# Reading the interface of an acylphosphatase minibinder

The target is acylphosphatase from Psychromonas: MDNIGCKVIVSGIVQAVGFRYFTCREARLHYVMGHAKNLQCGDVEVVMYGPREQIAKMLKWLEKGPKTARVTGITVSEIPYQKTNDFIAC

The starting design is an 87-residue helical minibinder: NRLERLLRRALRIIRRLIRRGRHRRKVRRLRNLARNVLRVVEEAEDEEDIFPIKDAAQEIIDYIDENPEIAPREARRIKRLIERIIQ

Computed backbone of the complex, before any changes:
Amino acid sequence: MDNIGCKVIVSGIVQAVGFRYFTCREARLHYVMGHAKNLQCGDVEVVMYGPREQIAKMLKWLEKGPKTARVTGITVSEIPYQKTNDFIAC
Amino acid sequence: NRLERLLRRALRIIRRLIRRGRHRRKVRRLRNLARNVLRVVEEAEDEEDIFPIKDAAQEIIDYIDENPEIAPREARRIKRLIERIIQ
């Protein structure tokens, strides 16, 4: 299986809007592991591990995020895969 | 509604901190987070939206805990109001 790691920096009105909650829910639907973490600058870091095709689905969702957020941009980079057991908000 | 009233009370305290002028950038960020949560509450259409509201409100508490230099007594009052939203 082609499992990859992906790091996304999500910019916009994305903190205190339920973004981490909805990202966790979406990741679990796609069996993607990792985390959503608030950054001090106001962005959200989303780290994902899983099959390439499931991460592609997550990336498409992250471009808009939940209706409570206003995503103005994402920055995507590939990172080494790490096996993890859950997707968490931190 | 009750959640809106709690957030507006928290925002009143935060606005007083802004007028005090200390830690201005951090206090403005706290205000923006509280305003974001208020907007989430105002836009909620049904009871299933409570979980993202609690997650958003927890971020206010986390921010206060990460920035303990911001007016400790007022921060404690804000946390009490927000905790009533979470539970």
């Amino acid at each position: 299986m082609d499992n990859i790691g992906c790091k996304v920096i999500v910019s916009g009105i994305v903190q205190a809007v339920g973004f981490r909650y909805f990202t966790c829910r979406e990741a679990r639907l796609h069996y993607v592991m990792g985390h959503a973490k608030n950054l001090q600058c106001g962005d959200v870091e989303v780290v994902m591990y899983g099959p390439r095709e499931q991460i592609a689905k997550m990336l498409k969702w992250l471009e808009k995020g939940p209706k409570t957020a206003r995503v103005t941009g994402i920055t995507v980079s590939e990172i080494p895969y790490q096996k993890t057991n859950d997707f968490i908000a931190c | 509604n009750r959640l809106e009233r709690l957030l507006r009370r928290a925002l009143r305290i935060i606005r007083r901190l802004i007028r005090r002028g200390r830690h201005r950038r951090k206090v403005r960020r706290l205000r923006n987070l509280a305003r974001n949560v208020l907007r989430v509450v105002e836009e909620a259409e049904d009871e299933e939206d409570i979980f993202p509201i609690k997650d958003a409100a927890q971020e206010i508490i986390d921010y206060i805990d990460e920035n303990p230099e911001i007016a400790p007594r007022e921060a404690r009052r804000i946390k009490r109001l927000i905790e009533r939203i979470i539970q």

The site centers on a target loop, Gln15 to Gly18, and the following helix, which carries Arg20, Tyr21 and Phe22. The target's Asn38, Gln40 and Thr68 lie nearby. The binder faces this surface with its second and third helices, and every mutation is in the binder. All structures and binding outcomes here are computational estimates, and none has been measured.

## 1. Arg39Asn and Glu59Arg

Arg39, in helix 2, grazes the target's Ile13, Val17 and Thr68. Glu59, in helix 3, forms a salt bridge with the target's Arg20 and hydrogen bonds to its Asn38 and Ala16 backbone. What happens when they become asparagine and arginine, respectively?

Result: The design is predicted to bind far more weakly than the start, which remains the running best. No reliable binding pose emerges. Arg59 may repel the target's Arg20, but the effects of the two mutations cannot be separated.

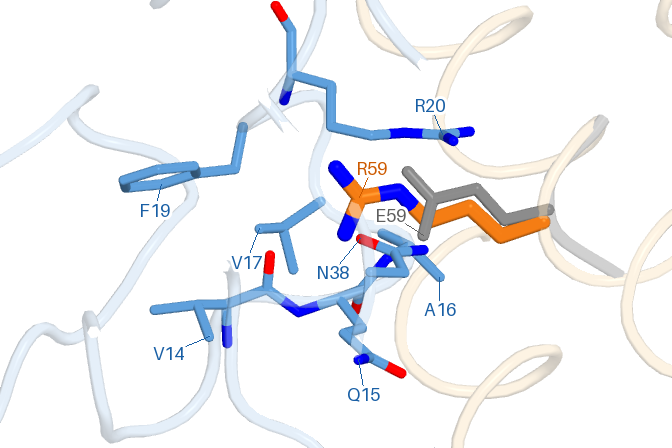
Glu59Arg laid onto the earlier pose near target Ala16, Arg20 and Asn38, with the old side chain gray, the new one orange and target residues blue. These views use one predicted model apiece and draw its polar contacts as dashes; the text follows the consensus of the predictions, so the two can differ.

## 2. Arg24Val

Arg24, in helix 2, has no lasting contact with the target. What does valine do here?

Result: Predicted binding is about the same, and the mutation is not kept. Valine does not engage the target either.

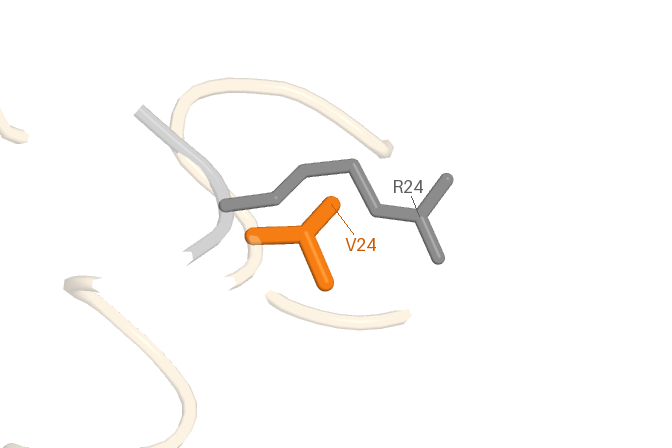
Arg24Val, with no target residue close enough to draw.

## 3. Asn36Ile and Asp55Ile

Asn36, in helix 2, hydrogen bonds to the target's Gln15 backbone and rests against its Ala16 and Val17. Asp55, in helix 3, forms a salt bridge with the target's Arg20 and touches its Tyr21. How does isoleucine at both positions compare?

Result: This design is predicted to bind much more weakly and cannot be placed with confidence. Isoleucine's side chain can make neither polar interaction, so either mutation, or both, could be responsible.

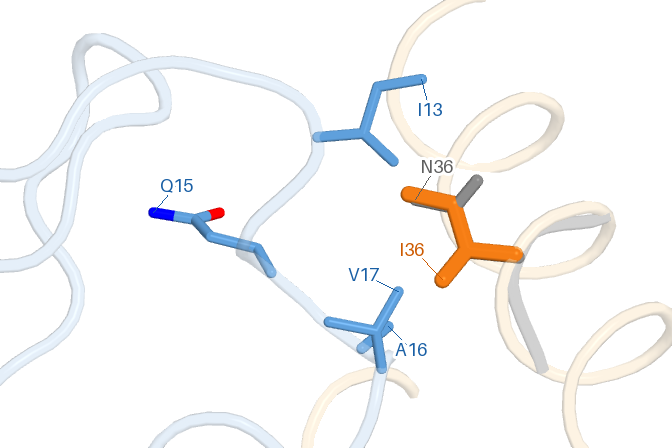
Asn36Ile laid onto the earlier pose beside target Gln15, Ala16 and Val17.

## 4. Glu59Tyr

Glu59 links the target's Ala16, Arg20 and Asn38. What follows when it alone changes, to tyrosine?

Result: Far weaker binding is predicted. Tyrosine leans on the target's Asn38 but loses the salt bridge and hydrogen bonds. Binder Ala56 leaves target Val17, while binder Arg29 and Glu48 gain contacts elsewhere, suggesting that the bulky ring shifts the binder.

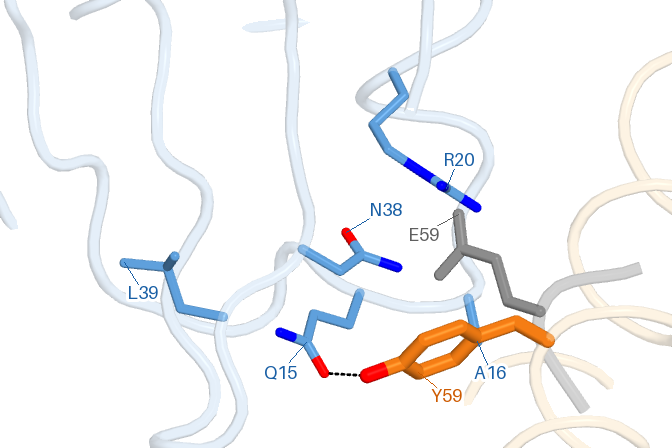
Glu59Tyr with target Ala16, Arg20, Asn38 and Leu39.

## 5. Asn36Glu

Asn36 holds its amide against the target's Gln15 backbone. How does the longer, charged glutamate fare?

Result: The design is predicted to bind far more weakly, with no dependable pose. If asparagine donates its hydrogen bond to a backbone carbonyl, a carboxylate could not take over that role.

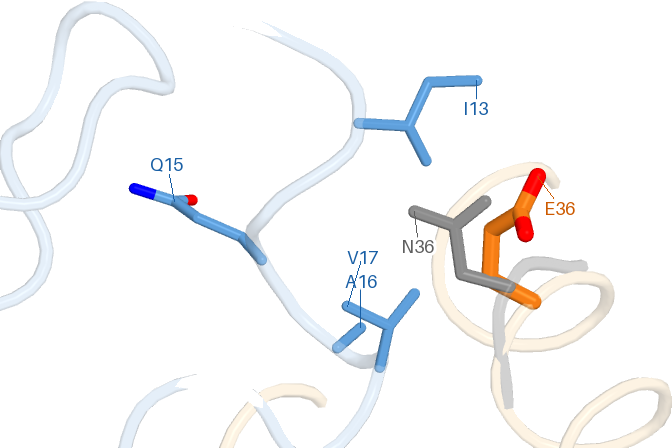
Asn36Glu with target Gln15, Ala16 and Val17.

## 6. Val40Ile

Val40, in helix 2, sits against the target's Val17 and Thr68. What is the effect of isoleucine, one carbon larger?

Result: The design is predicted to bind far more tightly and becomes the running best, carrying Ile40 forward. Its contact partners are unchanged, so they alone do not explain the gain. The extra carbon may fill the space between them more fully.

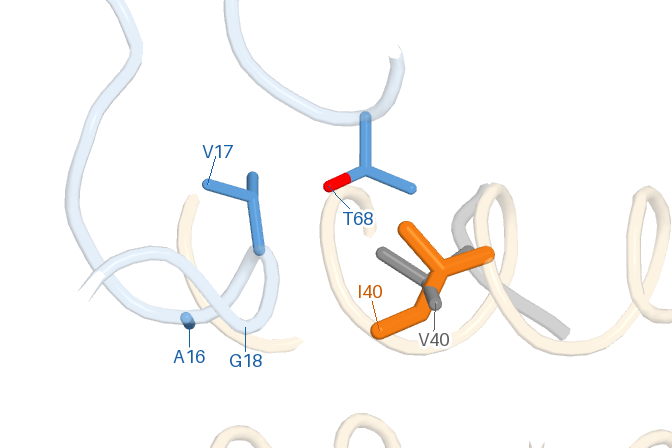
Val40Ile with target Ala16, Val17, Gly18 and Thr68.

## 7. Asn36Val

In the running best, Asn36 still bonds to the target's Gln15 backbone and touches its Ala16 and Val17. What does valine make of these surroundings?

Result: Predicted binding is much weaker, and the pose is uncertain. A nonpolar side chain might suit those neighbors, but it apparently cannot make up for the lost hydrogen bond.

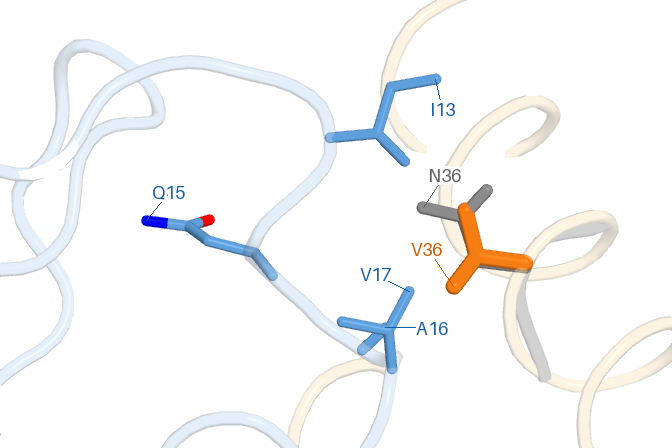
Asn36Val laid onto the earlier pose beside target Gln15, Ala16 and Val17.

## 8. Glu83Arg

Glu83, in helix 4, makes no persistent target contact. What does reversing its charge do?

Result: The design is predicted to bind about as tightly as the running best, which stays. Arg83 also finds no partner, so charge here probably matters little to the interface.

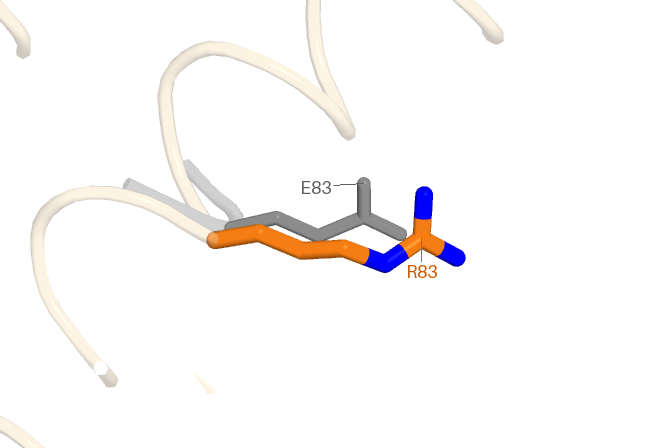
Glu83Arg, with no target residue within drawing distance.

## 9. Asn36Ala

Alanine removes the amide with which Asn36 reaches the target's Gln15 backbone. How does the smaller residue compare?

Result: It is predicted to make the design bind far more weakly, with no convincing complex. Alanine is unlikely to crowd anything, which points to the missing amide as the cause.

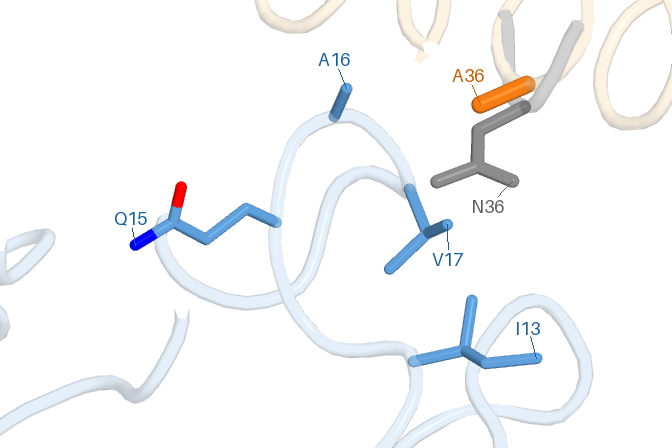
Asn36Ala with target Gln15, Ala16 and Val17.

## 10. Asn36Lys

Asn36 lies along the target's loop from Gln15 to Val17. What happens with lysine, a long, positively charged hydrogen bond donor?

Result: Binding is again predicted to be far weaker, and no pose is trustworthy. A donor alone seems insufficient, and asparagine's short reach and neutrality probably matter too.

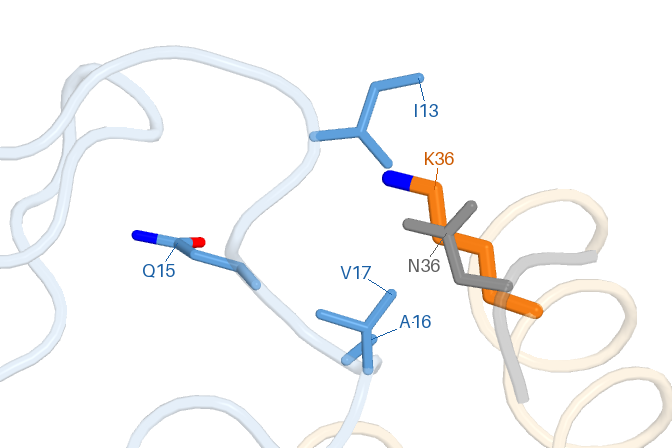
Asn36Lys with target Gln15, Ala16 and Val17.

## 11. Arg39Trp

In the running best, Arg39 hydrogen bonds to the target's Thr68 backbone. How does a broad aromatic ring fare in its place?

Result: The design is predicted to bind much more weakly. Trp39 keeps no steady hold on the target. The rigid ring likely cannot reach the backbone as flexible arginine does.

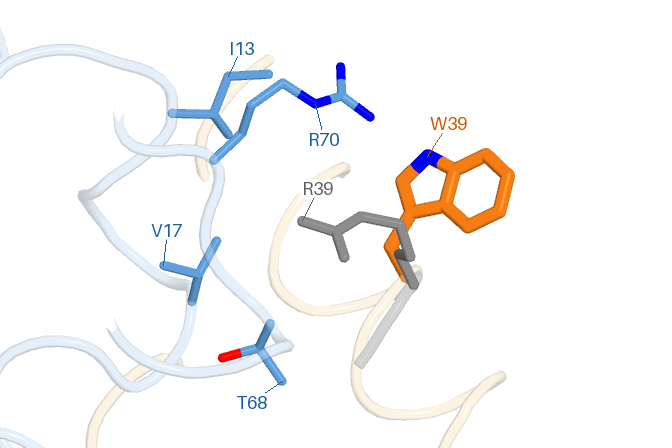
Arg39Trp with target Ile13, Val17, Thr68 and Arg70.

## 12. Val27Leu

Val27, in helix 2, has no regular partner on the target. What does leucine change?

Result: Predicted binding is essentially unchanged, and the running best stays. Leu27 remains off the interface. Binder Asp55 gains a hydrogen bond to the target's Tyr21 backbone, without evident benefit.

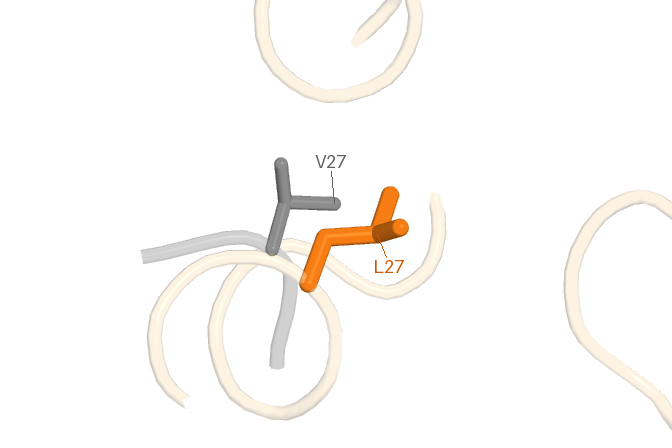
Val27Leu, with no target residue near enough to show.

## 13. Ala56Gln

Ala56, in helix 3, lies against the target's Ala16 and Val17. What follows from a longer, polar glutamine?

Result: The design is predicted to bind far more weakly and has no reliable placement. The helix probably approaches the loop too closely to admit much more than a methyl group.

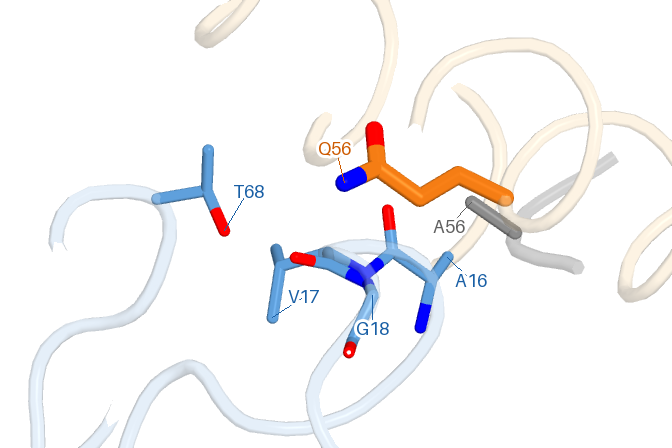
Ala56Gln with target Ala16, Val17, Gly18 and Thr68.

## 14. Ile13Val

The binder's Ile13, in helix 1, makes no sustained target contact. What does trimming it to valine do?

Result: The prediction shows about the same binding, so the mutation is dropped. Val13 also misses the target, although the bond from binder Asp55 to the target's Tyr21 backbone appears here too.

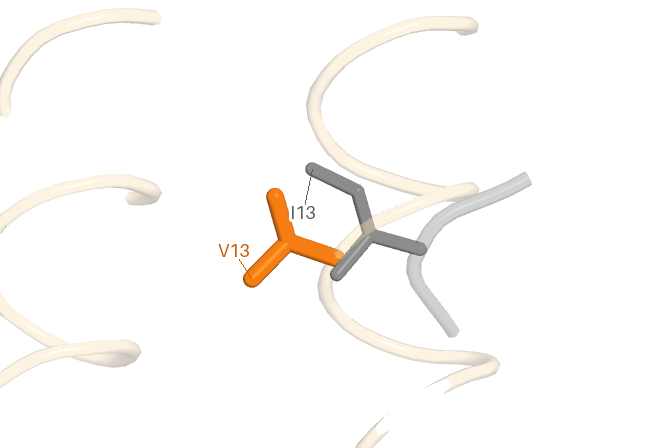
Binder Ile13Val, with no target residue close enough to draw.

## 15. Ile40Leu

Ile40 rests on the target's Val17 and Thr68. How does its isomer leucine compare?

Result: This design is predicted to bind far more weakly. Leu40 loses both partners and only brushes the target's Ala16, while binder Arg29 loses its hydrogen bond to target Gln15. Branching at the beta carbon, shared by valine and isoleucine, seems to fit this spot.

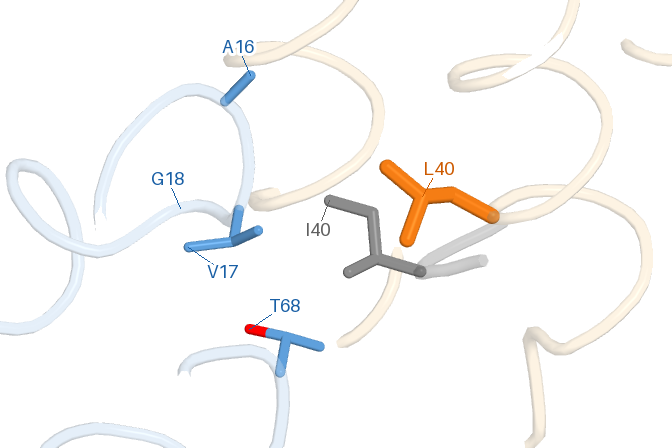
Ile40Leu with target Ala16, Val17, Gly18 and Thr68.

## 16. Asp49Met

Asp49, in helix 3, has no stable target contact. What happens with methionine?

Result: The design is predicted to bind more tightly and becomes the running best, with Met49 joining Ile40. Methionine lightly touches the target's Phe22 and Thr68. A flexible nonpolar chain may suit that edge better than a carboxylate, though such faint contacts explain little.

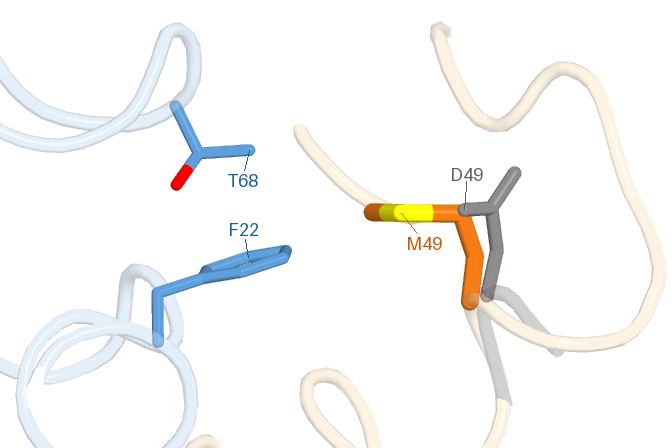
Asp49Met with target Phe22 and Thr68.

## 17. Ile40Val and Glu59Ser

Ile40 meets the target's Val17 and Thr68, while Glu59 bonds to the target's Ala16, Arg20 and Asn38. What comes of restoring valine at 40 and placing serine at 59?

Result: Tighter binding is predicted, making this the running best. Val40 keeps the same partners. Ser59 touches the target's Ala16 and hydrogen bonds to its Arg20 and Asn38. New hydrogen bonds involving backbone atoms join binder Val37 to target Ala16 and binder Asp55 to target Arg20 and Tyr21, while binder Arg29 loses its bond to target Gln15. The smaller pair may let the helices settle closer, but neither mutation is tested alone in this background.

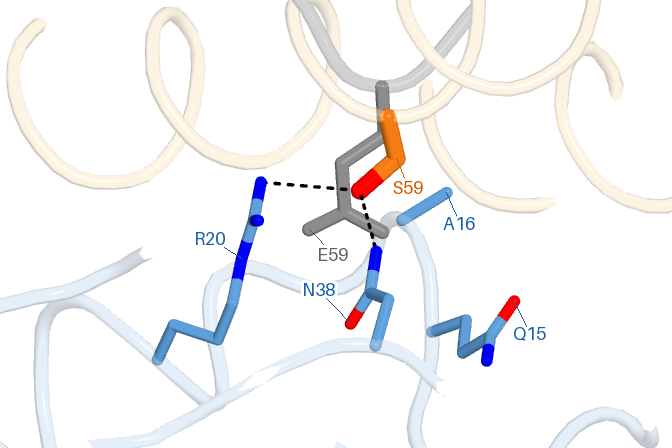
Glu59Ser with target Gln15, Ala16, Arg20 and Asn38.

## What the target wants

Design 17 is the best overall: NRLERLLRRALRIIRRLIRRGRHRRKVRRLRNLARNVLRVVEEAEDEEMIFPIKDAAQSIIDYIDENPEIAPREARRIKRLIERIIQ

It differs from the start by Asp49Met and Glu59Ser and is predicted to bind far more tightly, with a confidently modelled interface.

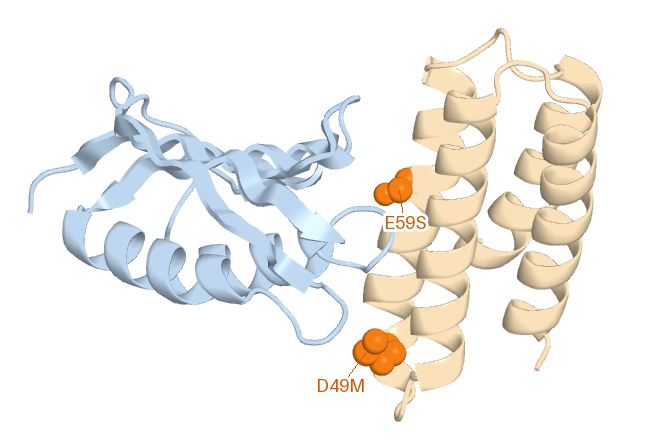
The final complex, with the target pale blue, the binder pale orange and side chains that differ from the start as orange spheres.

On binder helix 2, the predictions favor asparagine at 36 to meet the target's Gln15 backbone, arginine at 39 to reach its Thr68 backbone, and a beta-branched residue at 40 against its Val17 and Thr68. Isoleucine is strongly preferred to valine alongside binder Glu59, but is untested with Ser59.

On helix 3, they favor a small alanine at 56, methionine over aspartate at 49, and a polar residue at 59 that can bond to the target's Arg20 and Asn38. Serine, paired with Val40, fills that role in the best design. Binder Phe51 and Pro52 cover the target's aromatic patch at Tyr21 and Phe22, and binder Asp55 and Asp62 form salt bridges with its Arg20, though no design isolates their contributions.

The predictions argue against replacing Asn36, and against tryptophan at 39, leucine at 40, glutamine at 56 and tyrosine at 59. Arginine at 59 and isoleucine at 55 are suspect, but appear only in double mutations. The changes tried away from the interface, at binder positions 13, 24, 27 and 83, make little predicted difference.